Side-chain substitutions in a nanobody against PriB

The surface this nanobody covers on PriB, a replication restart protein from Escherichia coli, consists mainly of a β-strand and a neighbouring helical stretch, with nonpolar side chains set among polar and acidic ones.

Target sequence: TNRLVLSGTVCRAPLRKVSPSGIPHCQFVLEHRSVQEEAGFHRQAWCQMPVIVSGHENQAITHSITVGSRITVQGFISCHKAKNGLSKMVLHAEQIELIDSGD

Starting nanobody: EVQLVESGGGLVQPGGSLTLSCAASGFSVSKNAMAWYRQAPGKKRELVAYIFSDGTTGYMDSVKGRFTISRDNAKNSVYLQMNSLRAEDTAVYYCAKGEGNILTIKAELYPYWGQGTLVTVSS

The predicted pose of the binder on its target:
Amino acid sequence: TNRLVLSGTVCRAPLRKVSPSGIPHCQFVLEHRSVQEEAGFHRQAWCQMPVIVSGHENQAITHSITVGSRITVQGFISCHKAKNGLSKMVLHAEQIELIDSGD
Amino acid sequence: EVQLVESGGGLVQPGGSLTLSCAASGFSVSKNAMAWYRQAPGKKRELVAYIFSDGTTGYMDSVKGRFTISRDNAKNSVYLQMNSLRAEDTAVYYCAKGEGNILTIKAELYPYWGQGTLVTVSS
Repeated sequence: TNRLVLSGTVCRAPLRKVSPSGIPHCQFVLEHRSVQEEAGFHRQAWCQMPVIVSGHENQAITHSITVGSRITVQGFISCHKAKNGLSKMVLHAEQIELIDSGD
Repeated sequence: EVQLVESGGGLVQPGGSLTLSCAASGFSVSKNAMAWYRQAPGKKRELVAYIFSDGTTGYMDSVKGRFTISRDNAKNSVYLQMNSLRAEDTAVYYCAKGEGNILTIKAELYPYWGQGTLVTVSS
């Protein structure tokens, strides 16, 4: 099973690109902050997760997403090789819940 | 039980207008994300327009400025006003309900689709 659910605030504006195969992609960054219980203690959890929406048929959802939007994203994760040779993790979105538009 | 009934499709000339309706029962449109999808022959079903419970809307690029999604909470209905229609808008249009304020982006992940309403834009 490969399923990630992450809530947060969009902290970098959506960036639109078209792959060499002609498939449009939209990438933004979701910032998560929470307090989690672990081993009897409260732990601050923080991350900046790159999120991608791929495919011409799926791009419409990205037009309501701006910096400050509060959303929950569900999907699968995969590592992609960056130009510096290091892998980066990307959340491929399959469902989006709008919590607050941030306007 | 949850039901969505699409209507308002028909034959229209390029540049014309149509209003599609989606009558909902078994849930409140005001408390859910709602969406319109369309599917042309031989193509994937694609997200056209959506409205979240707070009224936030969005559209695919090719229809932005021409189509308007709205809802009437008293009639528990969602509408798609389609203006300046083009041949490329010819498709079967489907209404979709989110799970609360959650939209499934990928149409292939939806468990159910209704009959839809056919829009044909032709001379």

Numbering runs sequentially along each chain, without an antibody scheme. All structures and binding effects described here are computed, and none has been measured.

At the start, the nanobody's CDR3 loop forms backbone hydrogen bonds with PriB's strand at Glu94, Ile96 and Leu98, while CDR2 and framework residues cover PriB's helical stretch from Glu57 to Ser64. Each variant is made from the current lead, initially this starting nanobody, and compared with it.

1. What happens when Ile105Val and Tyr110Phe enter CDR3 together? Ile105 nestles among PriB's Val53, Asn58, Ile61 and Ala93 through Ile96, while Tyr110 has no lasting contact. The variant scores far below the current lead and cannot be placed reliably on the target. The shorter valine may underfill a largely nonpolar site, but its effect cannot be separated from the loss of the tyrosine hydroxyl.

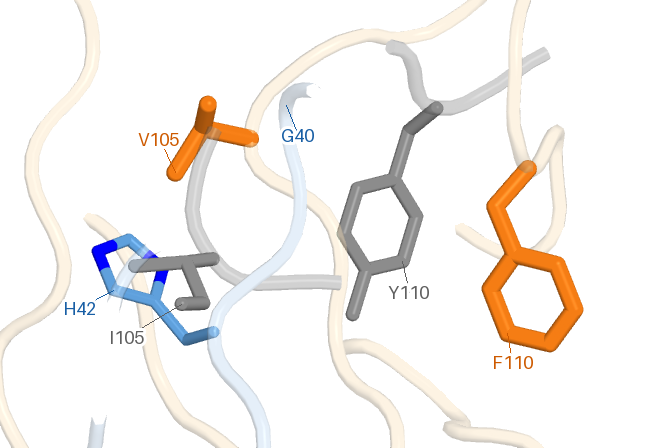
Ile105Val and Tyr110Phe on superimposed binders, with old side chains gray, new ones orange, and target residues Gly40 and His42 blue. Dashes in these pictures mark polar contacts in a single prediction; the text follows the consensus of the predictions, so the two can differ.

2. How does Leu109Arg fare, replacing a CDR3 leucine that rests against PriB's Glu94? It scores far below the current lead. No dependable binding arrangement emerges, and since arginine could in principle pair with that glutamate, the contacts do not explain the drop.

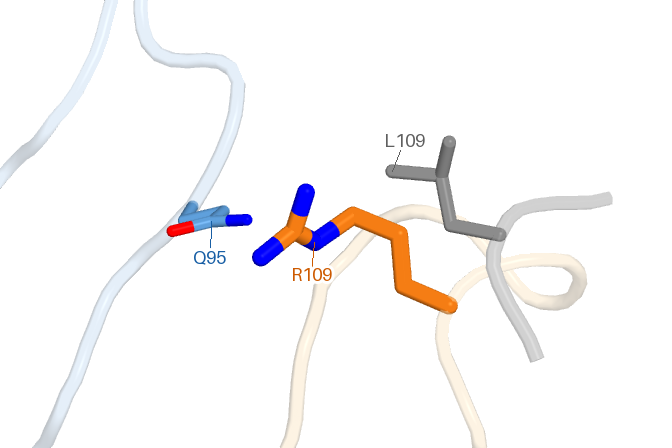
Leu109Arg on superimposed binders, with PriB's Gln95.

3. Thr104 touches and hydrogen-bonds to PriB's Gln95, and Ile105 occupies the nonpolar site nearby. What do Thr104Asn and Ile105Asn do together? The pair lands far below the current lead, leaving the modelled complex uncertain. Burying a polar amide against PriB's Val53 and Ile61 is a plausible cost, although either substitution could contribute.

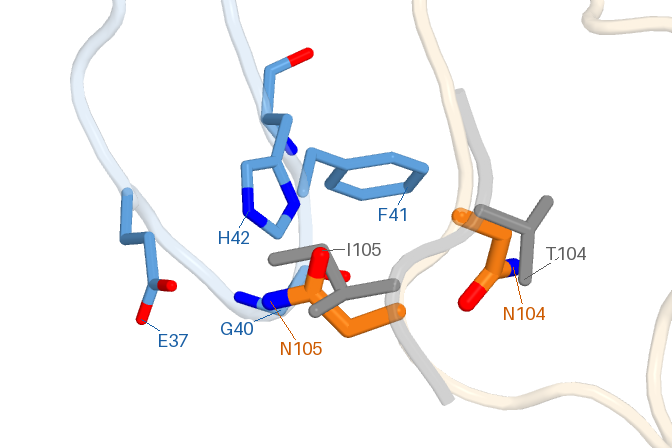
Thr104Asn and Ile105Asn on superimposed binders, with PriB's Glu37, Gly40, Phe41 and His42.

4. What of Ile105Leu alone, which moves a branch on the side chain in that same site? This variant scores about level with the current lead, which stays. Leu105 keeps the backbone bond to PriB's Glu94 and still meets Val53, Ile61 and Ala93, but loses the target's Asn58, Gln95 and Ile96. Elsewhere, Leu103 gains contact with PriB's Ile61, while Leu47 and Thr104 lose hydrogen bonds. A nonpolar side chain of equal size appears to be tolerated.

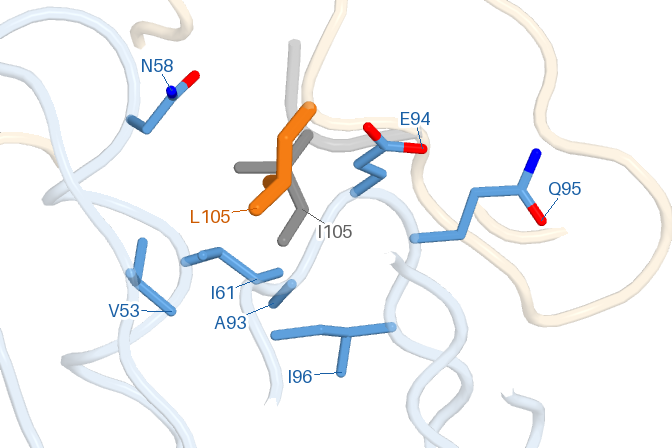
Ile105Leu among PriB's Val53, Asn58, Ile61 and Ala93 through Ile96.

5. Asp54 in CDR2 only grazes PriB's Leu98 and Ser101. Does removing its charge with Asp54Asn matter? The variant probably scores below the current lead. Asn54 has no persistent partner, and the backbone bond between the binder's Asn101 and PriB's Leu98 disappears, so any cost may be indirect.

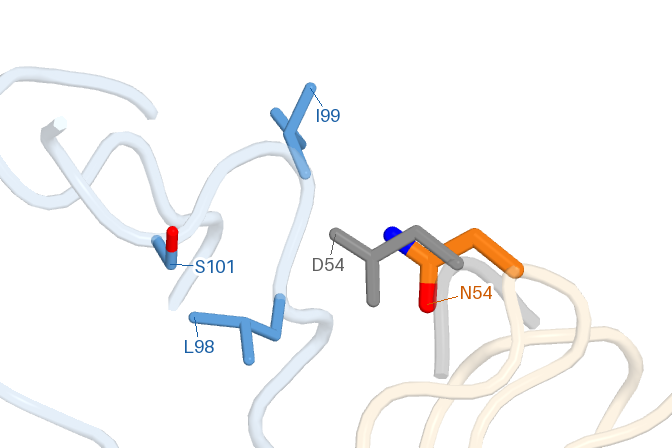
Asp54Asn with PriB's Leu98, Ile99 and Ser101.

6. What follows from Tyr59Thr, at a CDR2 position that brushes PriB's Ala60 and His63? The result is far below the current lead, with no trustworthy placement. Such light contacts hardly explain this; perhaps the aromatic ring supports the nanobody's own binding face in a way that a small threonine cannot.

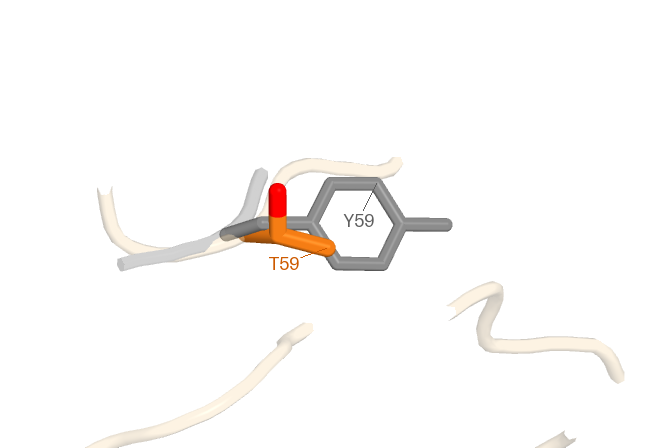
Tyr59Thr on superimposed binders.

7. How does Leu109Asp compare, putting an acid where leucine meets PriB's Glu94? It falls far below the current lead, and the prediction settles on no clear complex. Repulsion between the two carboxylates is a reasonable inference.

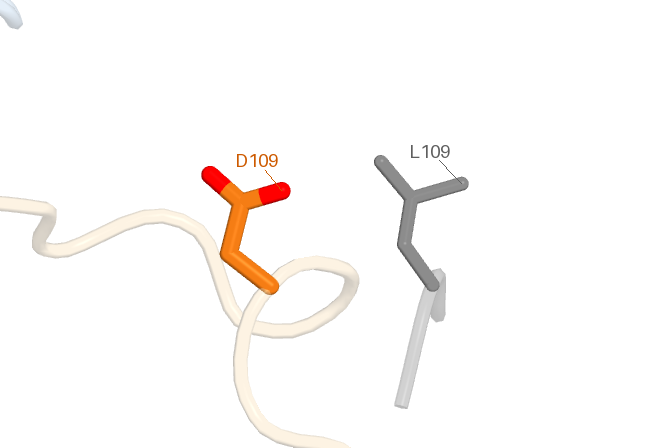
Leu109Asp on superimposed binders.

8. Leu103 pairs its backbone with that of PriB's Ile96. What is the effect of Leu103Tyr? The variant scores far below the current lead. Its position on PriB is unresolved, but the bulkier, more polar ring may disturb the loop shape needed for strand pairing.

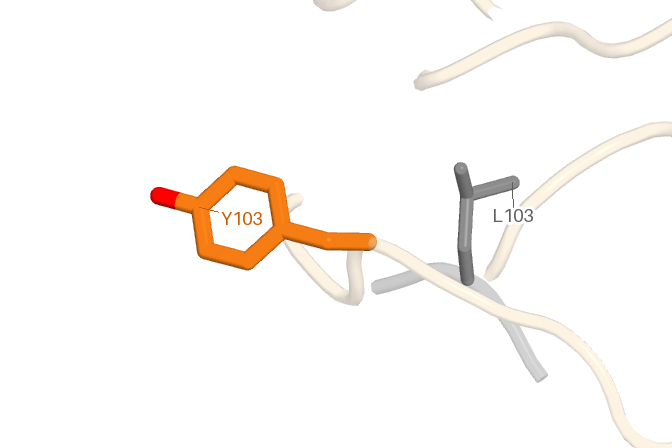
Leu103Tyr on superimposed binders.

9. What does Thr104Tyr do, given that the threonine both touches and hydrogen-bonds to PriB's Gln95? It scores above the current lead and is carried forward. Tyr104 lies against that glutamine without the hydrogen bond. The binder's Asp54 and Tyr59 gain hydrogen bonds to PriB's Ser101 and His63, respectively, although Asp54 also nears the target's like-charged Asp100 and some contacts with its Glu57 and Ile61 lapse. The broad ring may cover the glutamine better, or the gain may come from the wider adjustment.

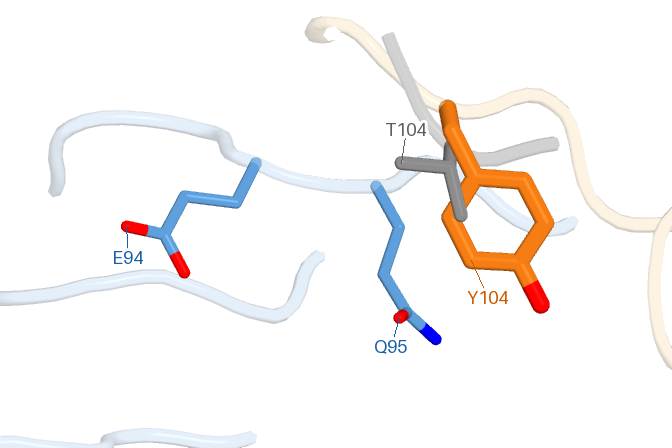
Thr104Tyr with PriB's Glu94 and Gln95.

10. Asn101 hydrogen-bonds to the backbone of PriB's Leu98, and Ile105 still sits against the target's Val53, Ile61 and Ala93. How do Asn101Phe and Ile105Met fare? Together they score far below the current lead and yield no reliable complex. Phenylalanine lacks the hydrogen-bonding amide, and flexible methionine may fit less snugly, but neither effect is isolated.

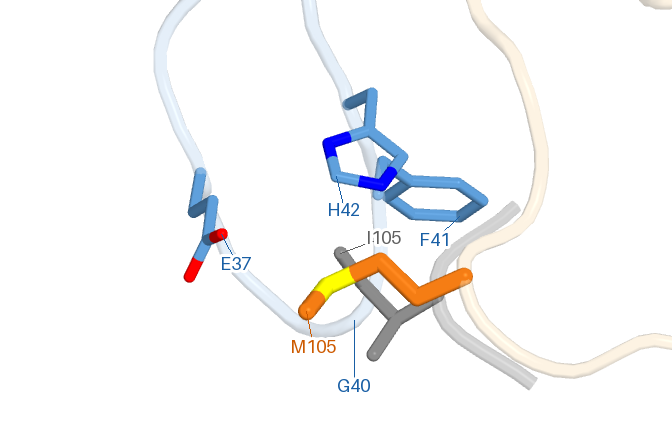
Ile105Met on superimposed binders, with PriB's Glu37, Gly40, Phe41 and His42.

11. With Tyr104 present, Leu109 only skims PriB's Glu94. What does Leu109Arg do here? The variant scores above the current lead and replaces it. Arg109 forms a salt bridge with that glutamate, which likely outweighs its proximity to PriB's positive Arg3. Meanwhile, Asp54 loses both its bond to the target's Ser101 and its closeness to Asp100. Only Tyr104 distinguishes this sequence from variant 2, suggesting that it lets the loop accommodate arginine.

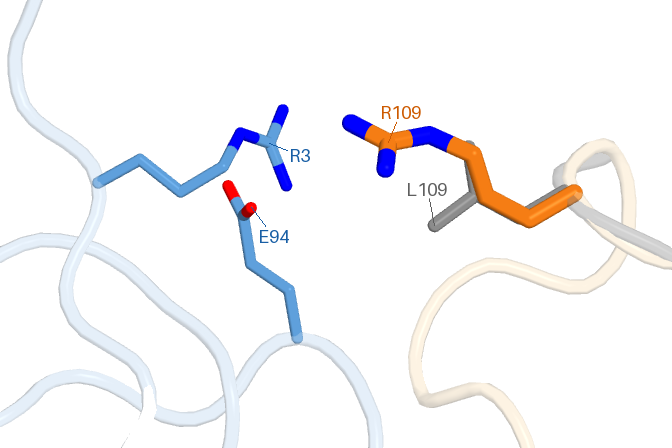
Leu109Arg with PriB's Arg3 and Glu94.

12. Leu103 now leans on PriB's Ile61 as well as pairing with its Ile96. What comes of Leu103Ser? It drops far below the current lead, with no convincing placement. Serine could make the same backbone bonds, so this result and that of tyrosine suggest that leucine's nonpolar shape helps seat the loop.

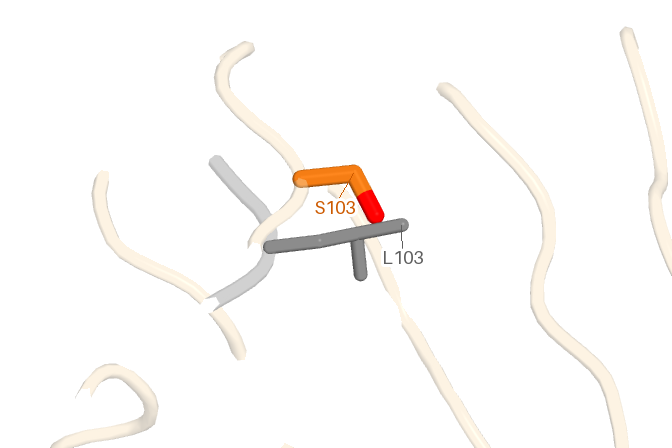
Leu103Ser on superimposed binders.

13. What changes with Phe52Tyr, which adds a hydroxyl to the CDR2 ring resting on PriB's Leu98? The variant comes in slightly below the current lead. Tyr52 keeps that contact, and others appear, including a salt bridge from Lys106 to PriB's Glu94. The contacts leave the small decline unexplained.

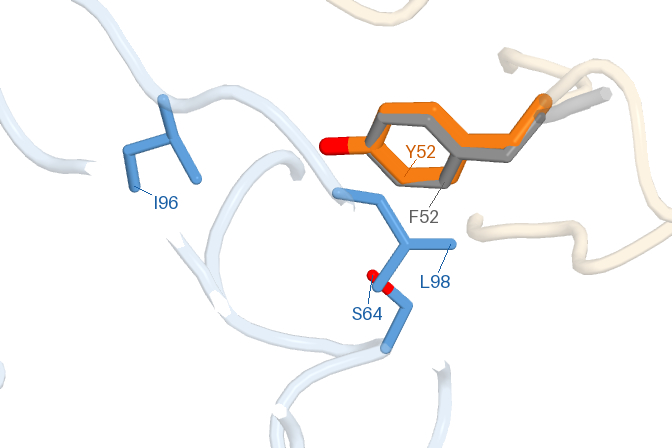
Phe52Tyr with PriB's Ser64, Ile96 and Leu98.

14. Thr57 in CDR2 lightly touches PriB's Ser64, while Ile105 contacts the target's Val53, Asn58, Ile61, Ala93 and Glu94. What do Thr57Asn and Ile105Leu give together? The pair scores above the current lead, and both are kept. Asn57 remains marginal, whereas Leu105 also reaches PriB's Gln95 and Ile96. Thr56 gains contact with the target's Leu98, while Tyr50 and Tyr59 each give up hydrogen bonding to part of the helical stretch. Fuller packing may help, but leucine alone makes little difference in variant 4, so neither substitution can take the credit.

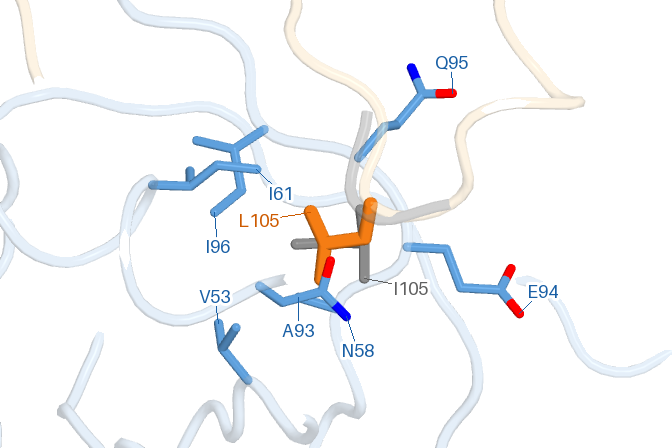
Ile105Leu with PriB's Val53, Asn58, Ile61 and Ala93 through Ile96.

The best design of the series carries Thr57Asn, Thr104Tyr, Ile105Leu and Leu109Arg. It scores far above the start, and its interface is predicted with confidence.

Final nanobody: EVQLVESGGGLVQPGGSLTLSCAASGFSVSKNAMAWYRQAPGKKRELVAYIFSDGTNGYMDSVKGRFTISRDNAKNSVYLQMNSLRAEDTAVYYCAKGEGNILYLKAERYPYWGQGTLVTVSS

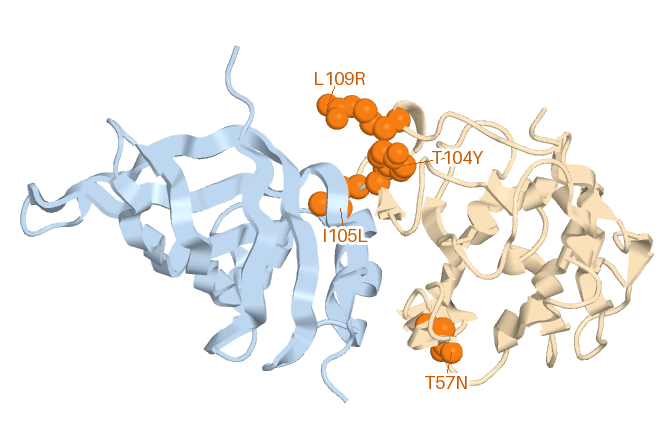
The whole final complex, with PriB pale blue, the nanobody pale orange, and side chains that differ from the start as orange spheres.

Against PriB, the predictions favor a CDR3 whose positions 101, 103 and 105 pair backbone to backbone with the target's Leu98, Ile96 and Glu94. The preferred designs keep Asn101 and Leu103, and place leucine or isoleucine at 105 against PriB's Val53, Ile61 and Ala93. Tyrosine is favored at 104, over the target's Gln95, and arginine at 109, beside its Glu94, though the arginine helps only with Tyr104 present. In CDR2, these designs retain Tyr50 against the helical stretch and Phe52 on PriB's Leu98, along with Tyr59 and, less certainly needed, Asp54.

The predictions argue against an acid at 109, serine or tyrosine at 103, threonine at 59 and, mildly, tyrosine at 52. Valine, asparagine and methionine at 105 also warrant caution, although each appears only alongside a second substitution.